Substitutions in an antibody Fv against a DHHA1 domain-containing protein

The target is a bacterial DHHA1 domain-containing protein.

Target sequence (residues written without a prefix): MKIPDVEERLHFYMEHEEYFEMQIRKCSKLHDKLVIVDLRDEEIIYAGNRFTIYAIFPDCNISIQITHSADGGQTIFATGKSIINRTSKTNIGGLMLEYGGGGHAAAGTCRIDNDKAAAVLKELVSRINADG

Starting Fv (heavy chain H: and light chain L:, each numbered sequentially): VH: QVQLVQSGAEVKKPGASVKVSCKASGYTSTDYSIHWVRQAPGQGLEWMGRIKFGIGITKYAPRLQDRVTMTRDTSTSTVYMELSSLRSEDTAVYYCARTPQSRPLAFDYWGQGTTVTVSS VL: DVVMTQSPLSLPVTLGQPASISCKSSQSFSEDDAKRYLNWFQQRPGQSPRRLIYELSNRASGVPDRFSGSGSGTDFTLKISRVEAEDVGVYYCMQNFDFPWTFGQGTRLEIK

All structures and binding outcomes here are computed predictions, not experimental measurements.

1. The first design makes H:I57T/H:K59N/H:S102I/L:Y37D in the starting Fv, which serves as the initial reference. H:I57 rests against H68 and G72, H:K59 forms a salt bridge with D41, and H:S102 and L:Y37 graze I44 and K26, respectively. The calculation strongly disfavors the design and finds no reliable binding pose. Losing a charge pair and a hydrophobic contact together is a plausible cause, although the four substitutions cannot be judged separately.

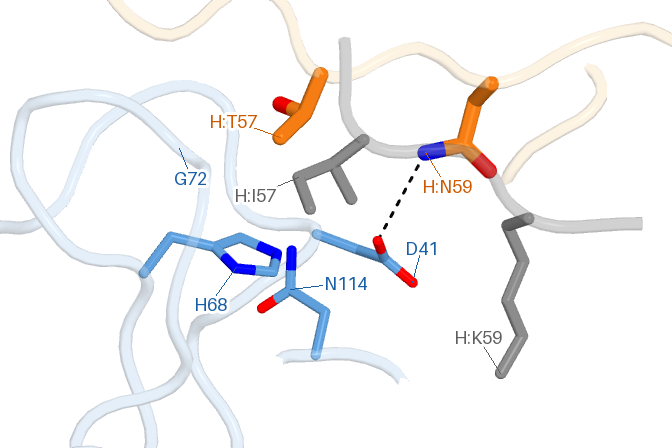
H:I57T/H:K59N near target D41, H68 and G72, with old side chains in gray, new ones in orange and target residues in blue. Throughout, dashed lines are the polar contacts of just the one model drawn; a bond that most other predictions lack is treated as absent in the text.

2. H:Q101E/H:R103P/H:P104L alters CDR-H3. H:Q101 brushes I44, H:R103 pairs with E15 and hydrogen-bonds to Y19, and H:P104 has no lasting contact. This design is favored and becomes the reference. H:P103 lies against F12, Y19 and Y46, with a backbone hydrogen bond to Y46, while H:L104 meets F12 and H:E101 still only brushes I44. Elsewhere, H:H35 gains a hydrogen bond to E43. Covering the aromatic patch with nonpolar side chains probably outweighs the lost salt bridge.

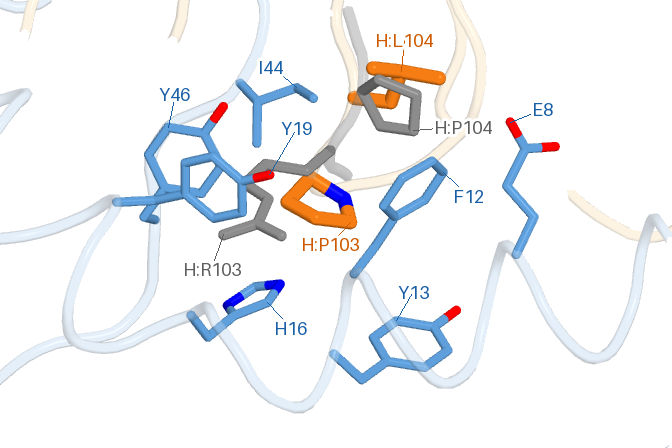
Overlay of H:R103P/H:P104L beside target F12, Y19 and Y46.

3. In H:R50D/H:R98Q/L:Y54R, every substitution changes a charge. H:R50 forms a salt bridge with E43, H:R98 sits near the like-charged R9, and the framework residue L:Y54 contacts E8 and F12. The combination is heavily disfavored, and the Fv cannot be placed with confidence. An aspartate facing E43 would turn attraction into repulsion, which may overwhelm any relief near R9.

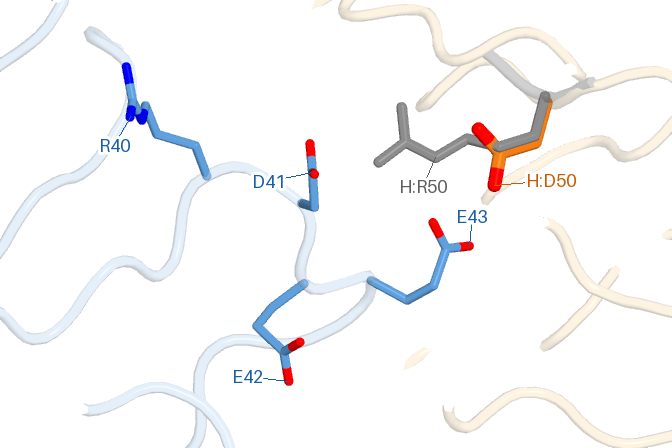
Overlay of H:R50D beside target R40, D41, E42 and E43.

4. The next design carries H:S33Y/H:P103M/L:F97N. H:S33 hydrogen-bonds to E43, H:P103 occupies the aromatic patch, and L:F97 holds K26 through packing and a backbone hydrogen bond. The calculation disfavors it by a wide margin. No dependable pose emerges, so any explanation is tentative: removing proline may loosen CDR-H3, and asparagine offers little nonpolar surface to K26.

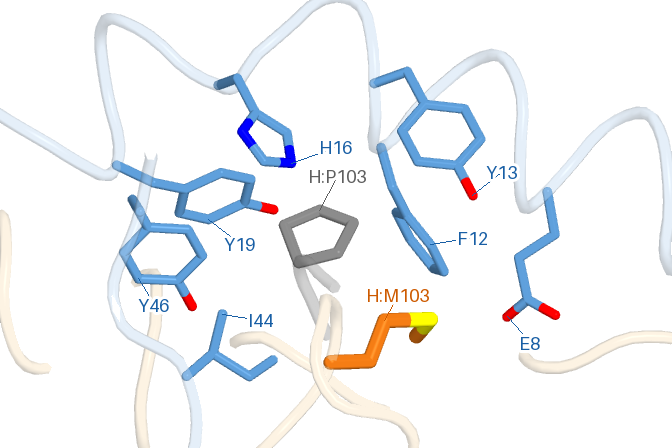
Overlay of H:P103M among target F12, Y19 and Y46.

5. H:R50K/H:K52Y/H:K59Y/L:F97R centers on CDR-H2, where H:R50 pairs with E43, H:K52 hydrogen-bonds to the E42 backbone, and H:K59 pairs with D41. L:F97 lies against K26. This set is strongly disfavored and yields no convincing pose. The tyrosines remove positive charge from beside the acidic D41–E43 loop, while the new arginine would face a lysine, so poorer charge matching is a likely reason.

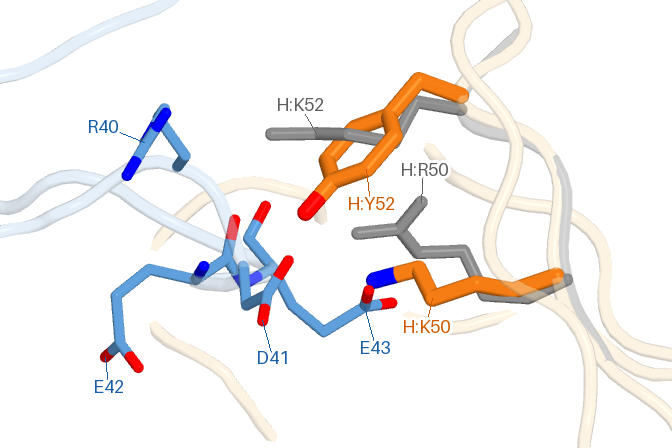
Overlay of H:K52Y/H:R50K along target R40 to E43.

6. Three loops change in H:S33F/H:K52R/H:I57L/L:D33Y. H:S33 hydrogen-bonds to E43, H:K52 contacts E42 and E43, H:I57 touches H68 and G72, and L:D33 has no stable partner. The calculation favors the design, making it the new reference. L:Y33 now lies across the helical residues M22, R25 and K26, and H:F33 rests against E43, which gains a hydrogen bond from H:T99. H:L57 keeps the H68 contact, H:R52 makes no persistent contact, and H:P103 loses its bond to Y46. The added aromatic packing may explain the gain, though neither ring is tested alone.

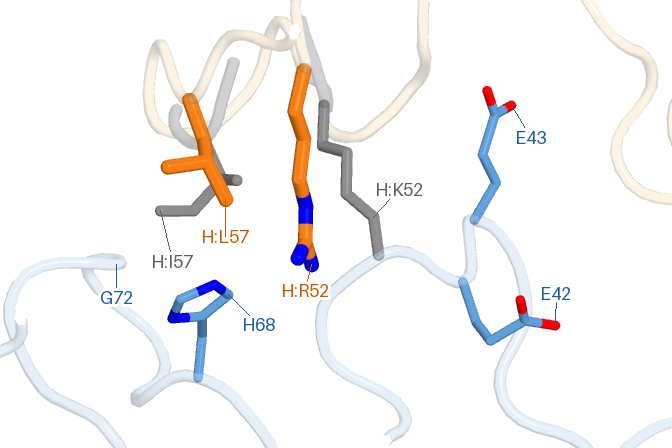
H:I57L/H:K52R with target E42, E43, H68 and G72.

7. H:D31S/H:T99L/L:D32T replaces two aspartates that make no steady contact, along with the threonine that hydrogen-bonds to E43. The result is sharply disfavored, with no trustworthy pose. Leucine cannot supply the threonine's hydroxyl, but the known contacts do not clearly account for so large a drop.

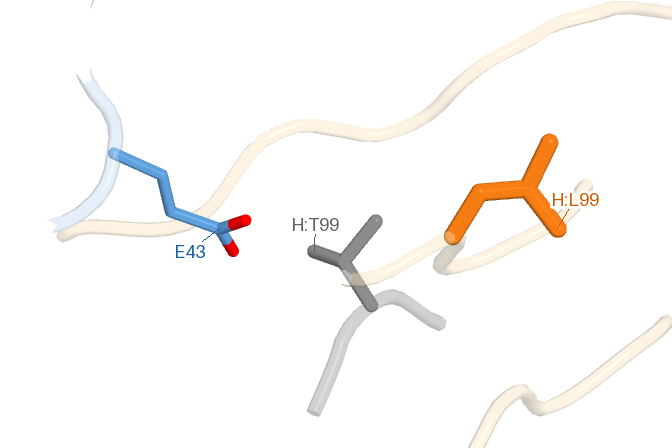
H:T99L beside target E43.

8. H:D31S/H:I55H/H:T99L repeats two of those substitutions and adds one at H:I55, which touches D71. As before, H:D31 has no regular partner and H:T99 bonds to E43. The design is disfavored, though less severely. H:H55 reaches both D71 and G72, and H:F33 and H:R52 gain backbone-mediated hydrogen bonds to the acidic loop. However, H:L99 only skims E43, and the bonds from H:H35 to E43 and from H:R50 to the D41 backbone disappear. These losses may offset the gains.

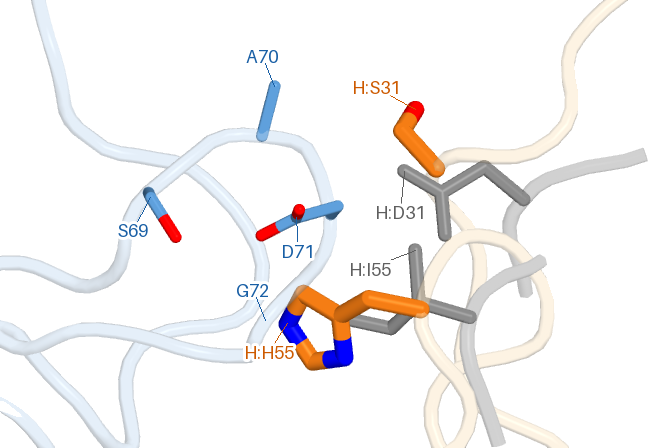
H:I55H/H:D31S with target S69, A70, D71 and G72.

9. H:I55H/H:T99L/H:F107N again changes the residues touching D71 and E43, but keeps H:D31 and replaces H:F107, which has no sustained target contact. Favored by the calculation, this design takes over as the reference. H:H55 covers D71 and G72, H:R52 bonds to the backbones of E42 and E43, and the H:F33 backbone bonds to E43. H:L99 scarcely reaches E43, which loses its links to H:H35 and H:R50. The advantage over design 8 must come from keeping H:D31, introducing H:N107, or both. Neither steadily touches the target, suggesting an indirect effect, perhaps on loop shape.

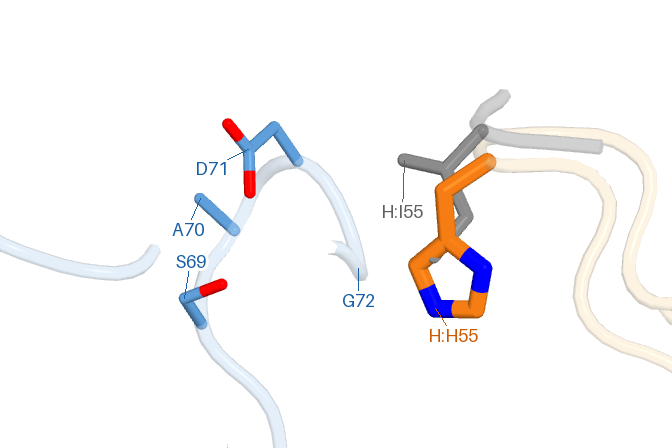
H:I55H beside target S69, A70, D71 and G72.

10. H:R98L/L:Y33N/L:E55A involves both chains. In the current reference, H:R98 forms a salt bridge with E43, L:Y33 lies on M22 and R25, and L:E55 hydrogen-bonds to Y19. The calculation strongly disfavors the change. None of the new residues keeps a stable contact, and H:F33 loses its backbone bond to E43. The shorter side chains appear to give up contacts at the acidic loop and the helix at once.

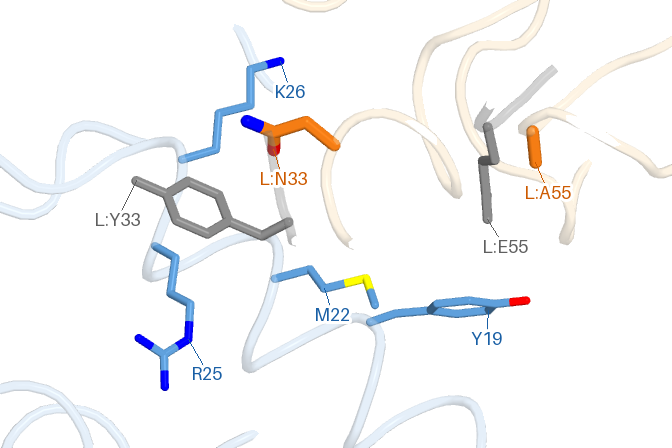
L:Y33N/L:E55A near target Y19, M22, R25 and K26.

11. H:R98Y/H:L104F/L:Y33F puts aromatic residues at three contact positions. H:R98 pairs with E43, H:L104 sits among F12, H16 and Y46, and L:Y33 touches M22 and R25. This design is disfavored. H:Y98 hardly touches E43, H:F104 trades F12 for Y19, and L:F33 retains only R25. The missing salt bridge and reduced helix contact are likely costs, leaving the effect of H:L104F itself uncertain.

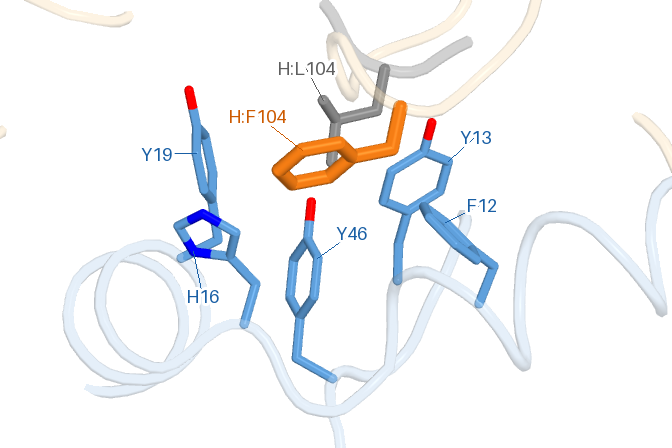
H:L104F among target F12, H16, Y19 and Y46.

12. The substitutions here are H:F33L/H:P100W/L:K35R. H:F33 rests against E42 and E43 and bonds to E43 through its backbone, H:P100 grazes E43, and L:K35 has no lasting contact. By a large margin, the calculation disfavors them. H:L33 keeps only the packing against E43, the other new residues add no contacts, and H:R50 loses its salt bridge with D41. Removing the phenyl ring or replacing proline with bulky tryptophan may disturb the fit around the acidic loop.

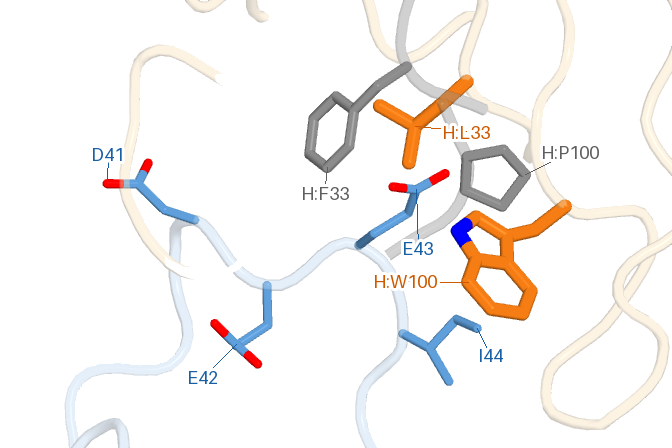
H:F33L/H:P100W along target D41 to I44.

13. H:R50W/H:P100L/L:E55D changes the arginine paired with D41, the proline grazing E43, and the glutamate bonded to Y19. It is heavily disfavored, and no reliable complex is predicted. Tryptophan cannot form the salt bridge, aspartate may fall short of Y19, and losing proline may also unsettle CDR-H3.

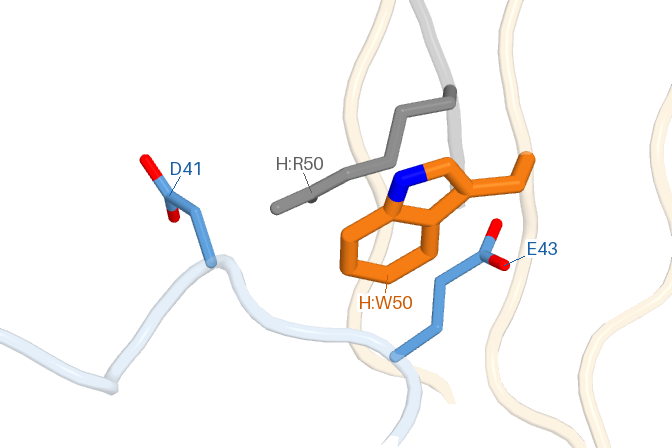
H:R50W near target D41 and E43.

14. H:F33S/H:H55K/H:L57I/H:N107F restores three starting residues and introduces a lysine. H:F33 contacts E42 and E43, H:H55 covers D71 and G72, H:L57 meets H68 and G72, and H:N107 has no regular target partner. The calculation strongly disfavors the design. The pose shifts, with H:S33 bonding to E43, H:K55 reaching A70 and the H68 backbone, H:I57 keeping the leucine's partners, and H:F107 still out of contact. New salt bridges form elsewhere, but H:R52 and H:E101 lose hydrogen bonds to E43, suggesting a poorer fit to that loop.

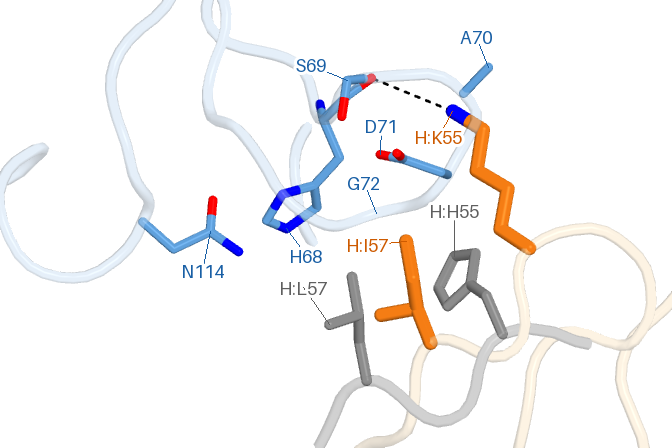
H:H55K/H:L57I beside target H68, A70, D71 and G72.

Design 9 is the best overall. It is strongly favored over the starting Fv, and its interface is predicted with confidence. It combines the substitutions of designs 2, 6 and 9.

Final Fv: VH: QVQLVQSGAEVKKPGASVKVSCKASGYTSTDYFIHWVRQAPGQGLEWMGRIRFGHGLTKYAPRLQDRVTMTRDTSTSTVYMELSSLRSEDTAVYYCARLPESPLLANDYWGQGTTVTVSS VL: DVVMTQSPLSLPVTLGQPASISCKSSQSFSEDYAKRYLNWFQQRPGQSPRRLIYELSNRASGVPDRFSGSGSGTDFTLKISRVEAEDVGVYYCMQNFDFPWTFGQGTRLEIK

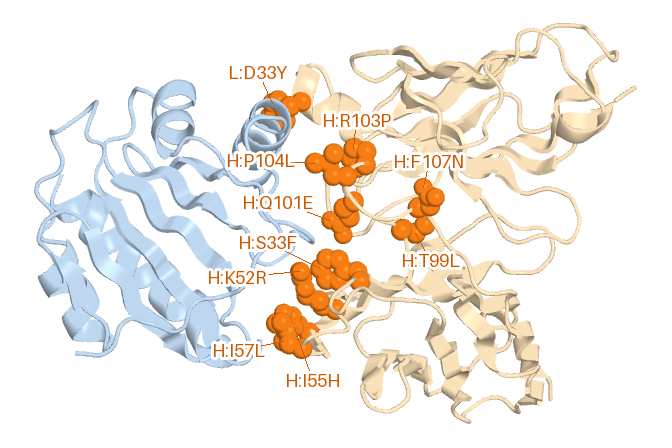
The final complex, with the target in pale blue, the Fv in pale orange and side chains that differ from the start as orange spheres.

The predictions favor a binder that meets the acidic D41–E43 loop with positive charges and hydrogen-bond donors. H:R50 and H:K59 pair with D41, H:R98 pairs with E43, and H:R52 holds the loop's backbone, with the aromatic H:F33 packed alongside. The patch formed by F12, H16, Y19 and Y46 suits nonpolar side chains such as H:P103 and H:L104, with L:E55 and H:S102 hydrogen-bonding to its tyrosines. The helical surface at M22, R25 and K26 suits the aromatic rings of L:Y33, L:Y37 and L:F97. The H68–G72 segment accommodates histidine at H:55 and an aliphatic residue at H:57.

The predictions disfavor combinations that remove positive charge near the acidic loop, shrink the aromatic contact residues, or replace H:P100 or H:P103. Residues without direct contacts can also matter, so H:D31 and H:N107 are best kept together. Because every design changes several positions, these preferences are better supported for groups of substitutions than for any single one.